# Designing a minibinder for 8-oxo-dGTP diphosphatase

The target is 8-oxo-dGTP diphosphatase from Rhodobacterales.

Target sequence: MMSKVLEPFHGSKIAILRHAEVLTLLRDDTPTIPFPNMWDLPGGGREGCESPFATVARELHEELAIKIDPSKIIHHRVYLNASALRVHFYVARWDNLSDAAIHLGDEGQAWTWMPIATFVTHEKAVPTFRERLHHAVNDLGITP

Starting binder sequence: MKRGADVFEALDEEGRRVIVVRVRRTPDSPLYLNLLFERDGDEPELIDYFIGNEPNSLIRPLGEVKNFDDLITDEEAEEIFDEIL

The two are predicted to dock like this:
Amino acid sequence: MMSKVLEPFHGSKIAILRHAEVLTLLRDDTPTIPFPNMWDLPGGGREGCESPFATVARELHEELAIKIDPSKIIHHRVYLNASALRVHFYVARWDNLSDAAIHLGDEGQAWTWMPIATFVTHEKAVPTFRERLHHAVNDLGITP
Amino acid sequence: MKRGADVFEALDEEGRRVIVVRVRRTPDSPLYLNLLFERDGDEPELIDYFIGNEPNSLIRPLGEVKNFDDLITDEEAEEIFDEIL
């Protein structure tokens, strides 16, 4: 049983919600990466033997200089990416996260709070994360 | 198990019949870990899991079931919570 829950995973992403907004990152505008110049959610690939939550916690610290604890998580599920690799998707509620605590790291062009309703329909947001956030807020009973 | 679990049959998002074991990490937590076991056979297999609160649209309950109260222990549930949270 436990081996199926702890199966290898490729990466983790997190939608951090503050009231009706989601914390987003604008990807670098370079042709050498997927989805250049598109709005993305924090997260990335697994490093070493870290857990799925440790992966998103590390990425949040690297990308935005914030530290999250698990008590803020309100939703989690596993998806398969286009390569049939396991990826974890988290949603957190963090209504008291201050803009002053957020500092863009070395990657990406910008960060912003975006209305959830805007992100899930945004033509320049990464399509899979639009879909996954939309499913999660429906599951949570949150009206975008 | 001492954690207090709801055990019921349901349809998952794909329409498969599953046994759901639904547990909270603490009695006061609004969050449920939902463990989906394949219904058929002598040893039901875990095929999916997710954490959410109510309401939840990922499963459609069909009713309570008996004889599946030992699919997961309190210790195993806590290990899953520790891994994903």

All structures and outcomes here are computed from models of the binding interface, not measured.

## Trial 1

Problem: Binder E83, in helix 1, rests against target L6 and P52. What does E83L do?

Solution: Predicted affinity decreases sharply, and the parent sequence is kept. Leucine looks suited to these nonpolar neighbors, but the variant cannot be placed reliably, so contacts offer no explanation.

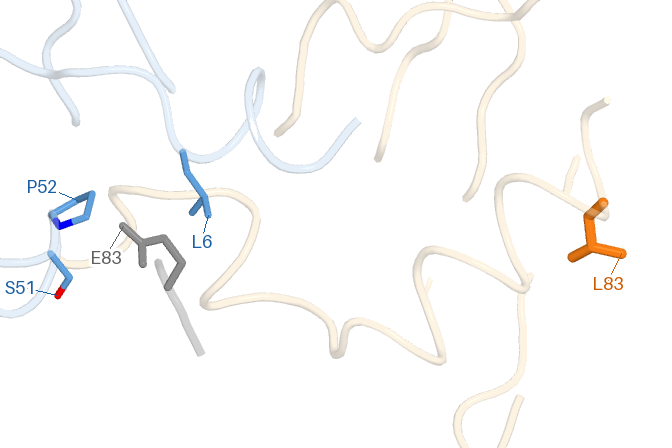
E83L overlaid on the parent's pose near target L6, S51 and P52, with the old side chain gray, the new one orange and target residues blue. These views use one predicted model apiece and draw its polar contacts as dashes; some don't hold up in repeat predictions, and the text doesn't count them.

## Trial 2

Problem: Binder F50, in strand 4, lies against target R77. How does F50E fare?

Solution: It ranks far lower and is dropped. Glutamate could pair with arginine, yet no dependable binding pose emerges. R77 may be better served here by a broad ring to lie against.

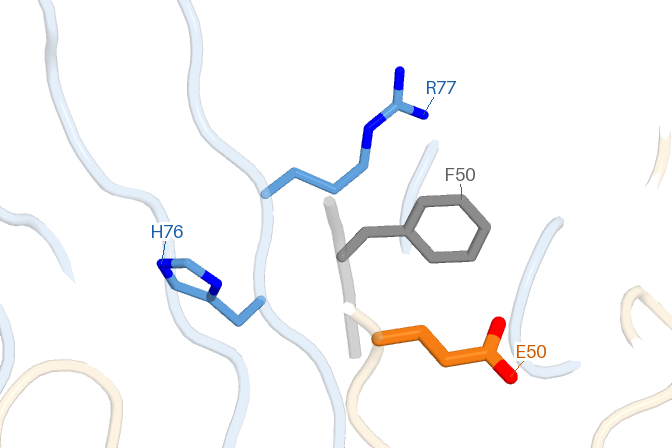
F50E beside target H76 and R77.

## Trial 3

Problem: Binder loop residue P55 touches target G141. What follows from P55I?

Solution: The rank is essentially unchanged, and the parent sequence stays. Isoleucine finds no lasting contact, while binder L46 gains packing with target V5 and binder S57 gains a hydrogen bond to target D139. These changes may offset each other.

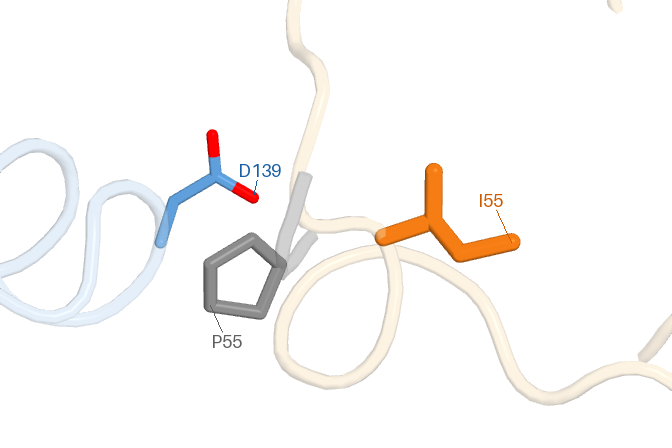
P55I near target D139, with the parent overlaid on the variant's pose.

## Trial 4

Problem: What happens when the loop mutation N53T accompanies E83G in helix 1?

Solution: The pair ranks about level and is not adopted. Position 53 loses its faint touch on target D139 and L140, glycine only grazes the patch around target L6 and P52, and binder E45 loses its salt bridge to target K4. The original side chains may contribute little.

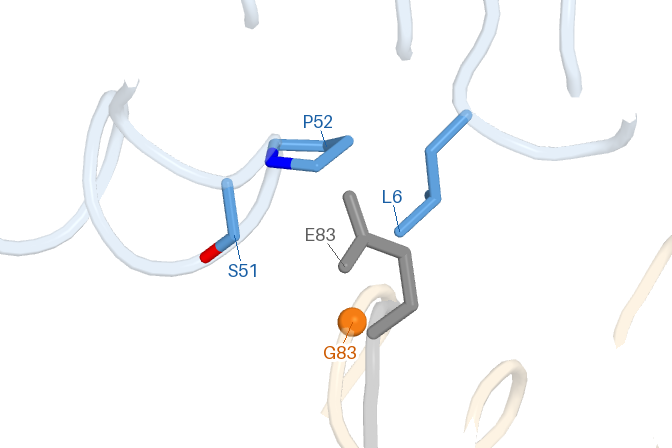
E83G beside target L6, S51 and P52.

## Trial 5

Problem: How do E45A and F50T in strand 4 fare with the loop mutations S57D and L58S?

Solution: They come out behind in the prediction and are discarded. In the parent sequence, these positions engage target K4, R77 and D139. Smaller side chains may sacrifice packing, and aspartate may repel target D139, but the new pose is too uncertain to tell.

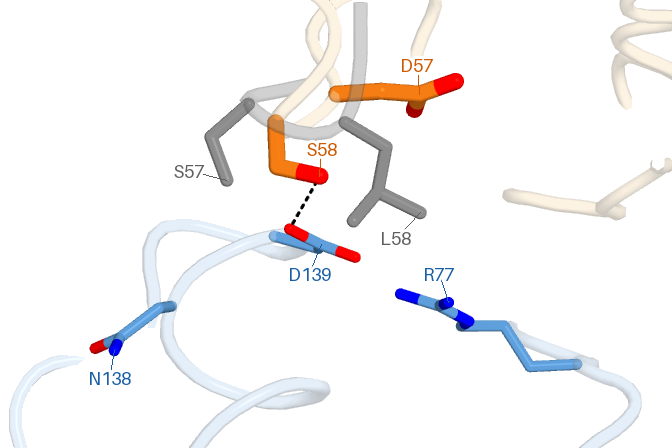
L58S and S57D near target R77, N138 and D139.

## Trial 6

Problem: E83F puts an aromatic ring on helix 1. How does the prediction respond?

Solution: Predicted affinity increases greatly, and this becomes the parent sequence. Phenylalanine retains the contacts with target L6 and P52 and adds target V5 and F9. Since leucine fares poorly here, the ring's shape and reach probably matter beyond hydrophobicity alone.

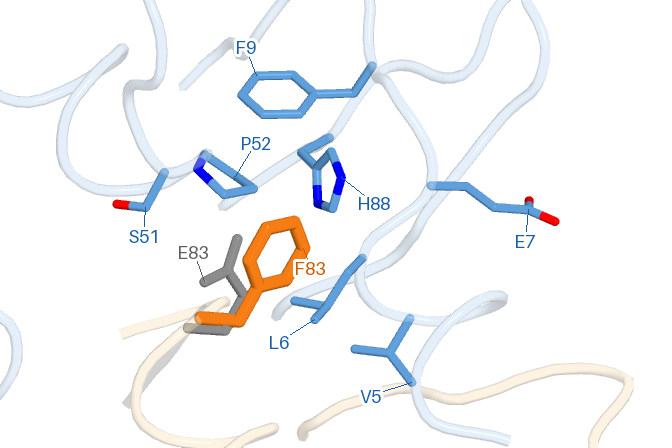
E83F among target V5, L6, F9 and P52.

## Trial 7

Problem: What is the effect of I51L in strand 4 together with F83Y?

Solution: The variant ranks higher, and both mutations carry forward. Leucine preserves the backbone hydrogen bond with target H76 and also packs against it. Tyrosine trades target F9 for M1 and S51, its hydroxyl perhaps suiting the patch's polar edge. Binder N56 also gains a hydrogen bond to target D139, though binder E45 loses its salt bridge. Neither mutation can be credited alone.

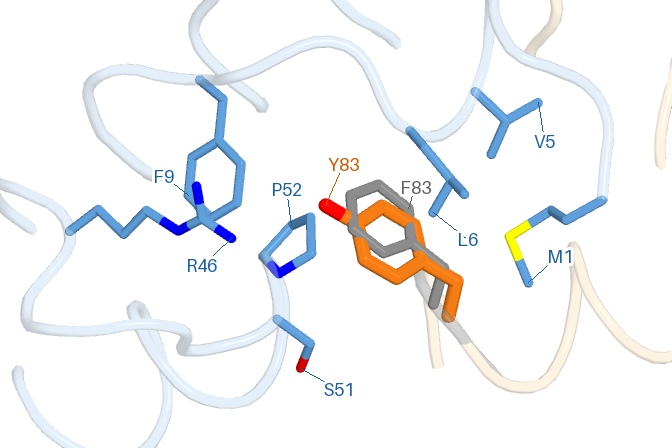
F83Y among target M1, V5, L6, F9, S51 and P52.

## Trial 8

Problem: How does the binder fare with L46Q in strand 4 and Y83W?

Solution: It is expected to be a weaker binder, so neither mutation stays. Binder L46 packs against target M2 and K4, whereas polar glutamine only brushes M2. Tryptophan reaches target F9 but gives up M1 and V5. Either loss could be responsible.

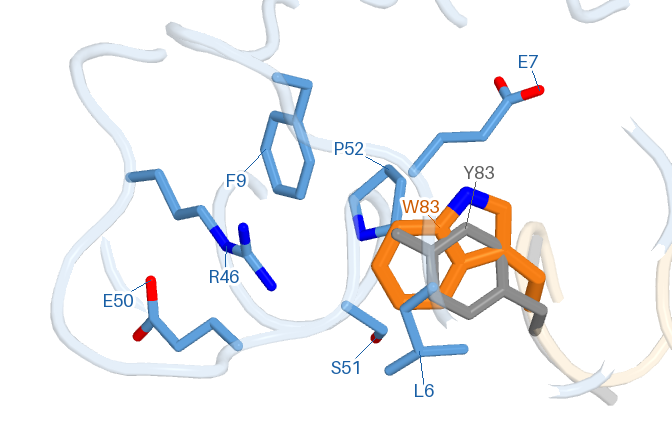
Y83W near target L6, F9, S51 and P52.

## Trial 9

Problem: What do L71I in a loop and I80V in helix 1 do?

Solution: Predicted affinity holds about steady, and the parent sequence remains. Neither residue at 71 makes a persistent target contact. Valine at 80 still reaches target V5, suggesting that isoleucine's extra carbon is dispensable.

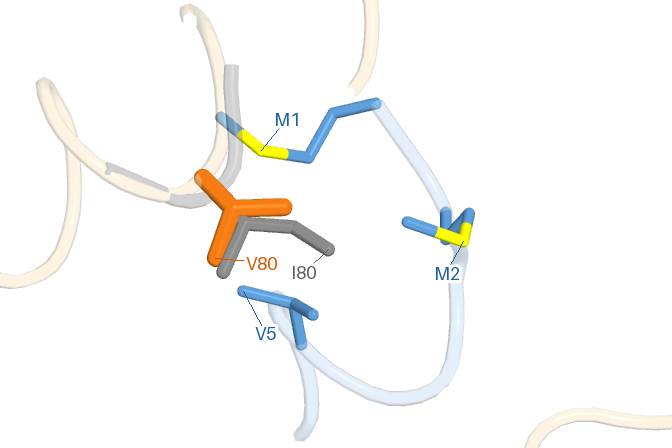
I80V beside target M1, M2 and V5.

## Trial 10

Problem: Where does Y83F rank when combined with the loop mutations L31V, N53D and L85I?

Solution: It ranks far worse, and the set is dropped. Valine still meets target I74, but phenylalanine loses target M1 and S51, and isoleucine loses target P70. Aspartate brings a like charge near target D139, and binder F50 loses its packing with target R77. The individual costs cannot be separated.

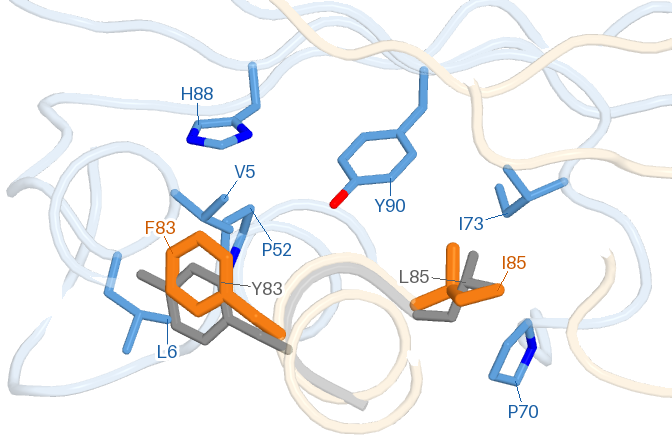
Y83F and L85I near target V5, L6, P52, P70 and I73.

## Trial 11

Problem: Y49V, I72L, I80L and L85F reshape side chains in strand 4, helix 1 and the loops. What results?

Solution: The variant falls far behind in the prediction and is set aside, with no trustworthy pose. Binder Y49 spans target V5, H76 and V78, which valine may be too short to cover. The other mutations could also disturb packing against target M2, V5, P70 and I73.

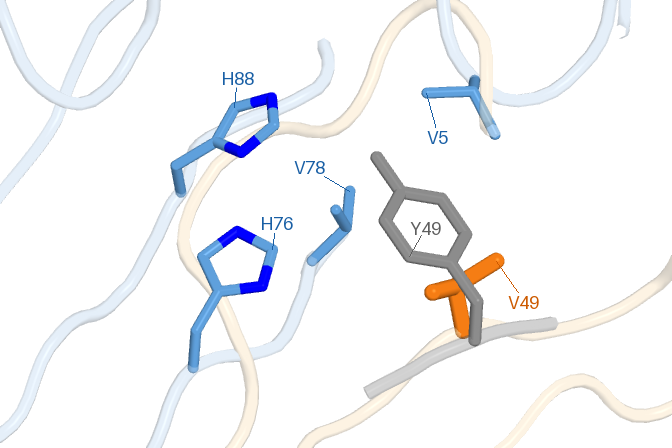
Y49V overlaid on the parent's pose near target V5, H76, V78 and H88.

## Trial 12

Problem: What happens with L51I, N53D and the helix mutations E79S and Y83Q?

Solution: Predicted affinity decreases steeply, so the parent sequence stands. Position 51 keeps its contacts with target H76, while position 53 loses its faint ones. Serine forfeits glutamate's hydrogen bond to the backbone of target M1, and glutamine retains only target L6 and P52. A looser hold on the target's N-terminus is a plausible cause.

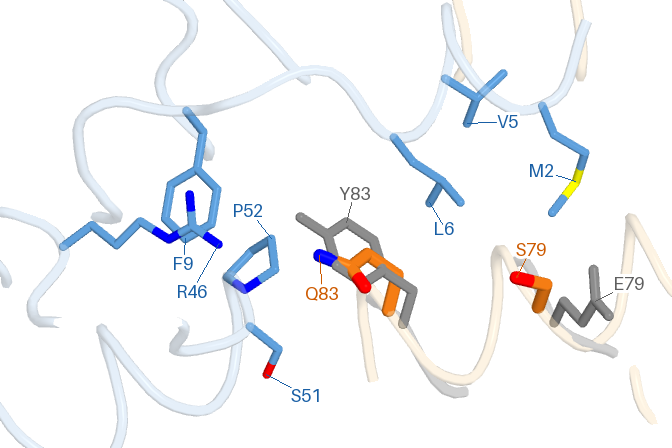
Y83Q and E79S near target M2, V5, L6 and P52.

## Trial 13

Problem: How do L51E in strand 4 and E76F in helix 1 compare with the parent sequence?

Solution: They rank much lower and are not kept. The variant's placement is uncertain. Binder E76 only skims target M2, whereas binder L51 pairs with and packs against target H76, so a charge at 51 may be the larger disturbance.

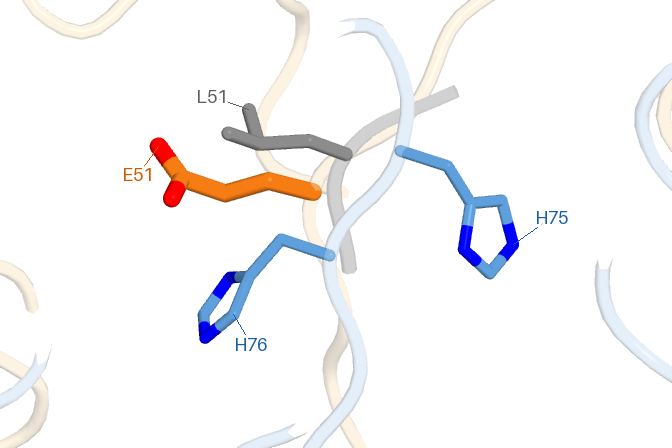
L51E beside target H75 and H76.

## Trial 14

Problem: Binder loop residue I72 meets target M2, and the binder's terminal L85 meets target P70 and I73. What do I72T and L85F do?

Solution: The variant is expected to be a much weaker binder and is discarded. Without a reliable pose, the cause is unclear: threonine offers less nonpolar surface, and phenylalanine may crowd its site.

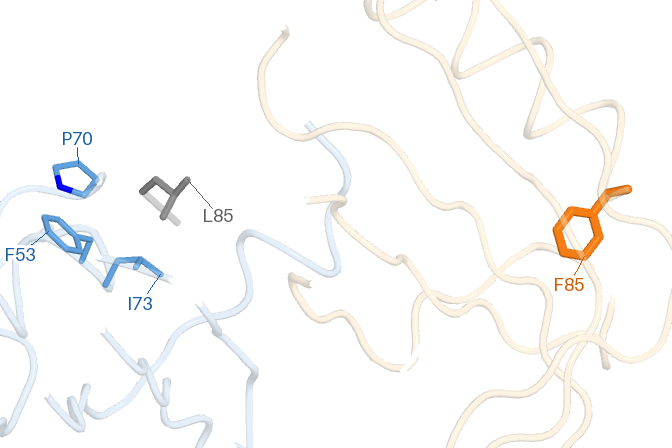
L85F overlaid on the parent's pose near target F53, P70 and I73.

## Trial 15

Problem: Y49D exchanges a ring for a carboxylate in strand 4. How does it rank?

Solution: It ranks worse, so tyrosine stays. Aspartate forms a hydrogen bond to target S3 but abandons target V5, H76 and V78. Binder E13 also loses its salt bridge to target R77. The new contacts apparently cannot replace the ring's broad packing.

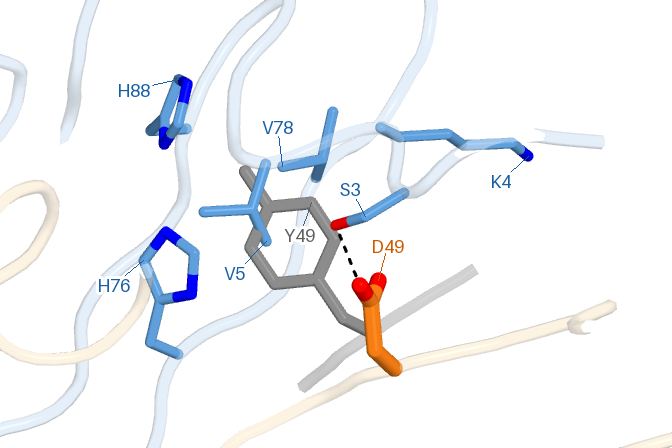
Y49D among target S3, V5, H76 and V78.

## Trial 16

Problem: What follows from pairing F50H in strand 4 with Y83V in helix 1?

Solution: Predicted affinity decreases greatly, and both are dropped. Histidine still lies against target R77, but valine retains only target L6 among tyrosine's partners. This points to the missing ring at 83, although histidine may contribute.

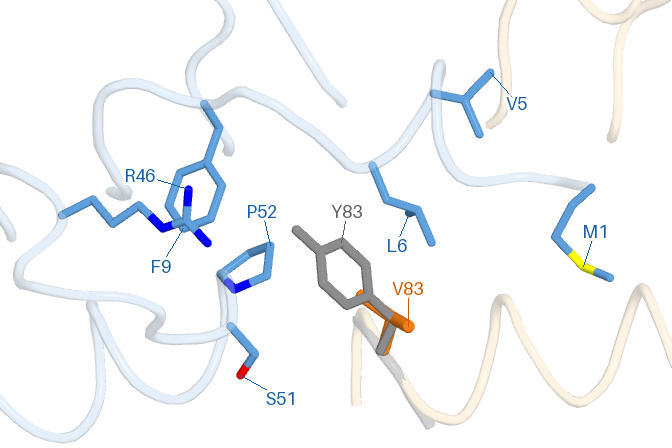
Y83V near target M1, V5, L6, S51 and P52.

## Trial 17

Problem: How do the loop mutations E13D, N53P and N56S fare with D40V in strand 3?

Solution: They come out ahead in the prediction and form the new parent sequence. Proline packs against target D139 and L140, which asparagine only grazes, and may stiffen the loop. Aspartate preserves the salt bridge to target R77, serine preserves the hydrogen bond to target D139, and position 40 stays out of steady contact. Binder F37 and L46 also pick up target M1. Proline is a plausible contributor, but its effect is not isolated.

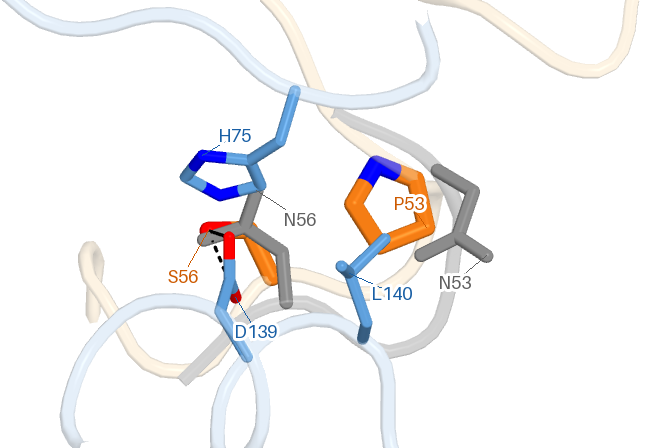
N53P and N56S near target H75, D139 and L140.

## Trial 18

Problem: Binder F37, in strand 3, rests on target M1. What does F37I do?

Solution: The variant ranks lower, so phenylalanine remains. The shorter isoleucine hardly reaches target M1, and a new contact between binder E76 and target M2 apparently does not compensate.

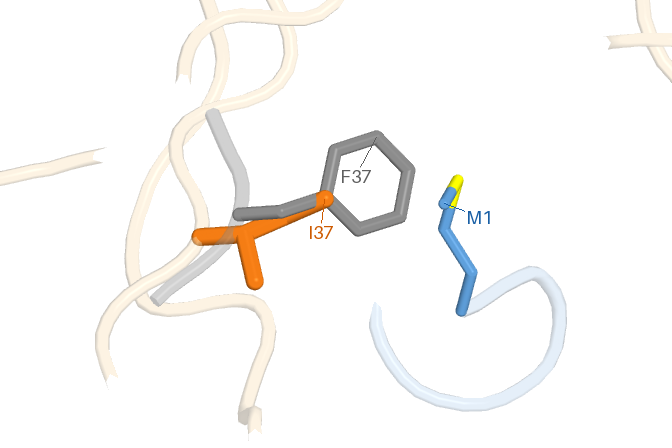
F37I beside target M1.

## What this target wants from a binder

The best design comes from trial 17 and ranks far higher than the start. It carries E13D, D40V, I51L, N53P, N56S and E83Y.

Final binder sequence: MKRGADVFEALDDEGRRVIVVRVRRTPDSPLYLNLLFERVGDEPELIDYFLGPEPSSLIRPLGEVKNFDDLITDEEAEEIFDYIL

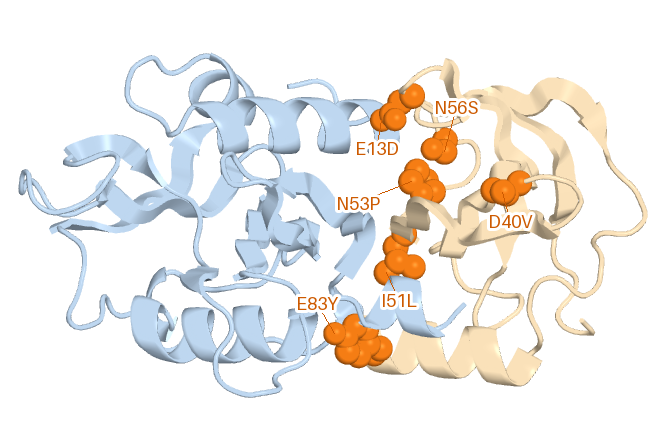
The final complex, with the target pale blue, the binder pale orange and side chains that differ from the start as orange spheres.

The predictions favor an aromatic ring at binder position 83, phenylalanine or tyrosine, against target V5, L6 and P52. Nearby, they favor nonpolar cover for the target's N-terminus from binder F37, L46 and I72, with isoleucine or valine at 80.

Along the target strand containing H76 and R77, they favor rings at binder 49 and 50 and an aliphatic residue at 51, whose backbone pairs with target H76. In the final model, acidic binder D13 and D48 form salt bridges with target R77, and binder L85 covers target P70 and I73. Around target D139, the favored loop has proline at 53 and small hydrogen-bonding residues at 56 and 57, though the evidence comes from combined mutations.

The predictions disfavor replacing the rings at binder 49 or 50 with acids, shortening binder F37 to isoleucine, and placing leucine at 83. Less certainly, they also argue against valine or glutamine at 83, acids at 51 or 53, and phenylalanine at 85.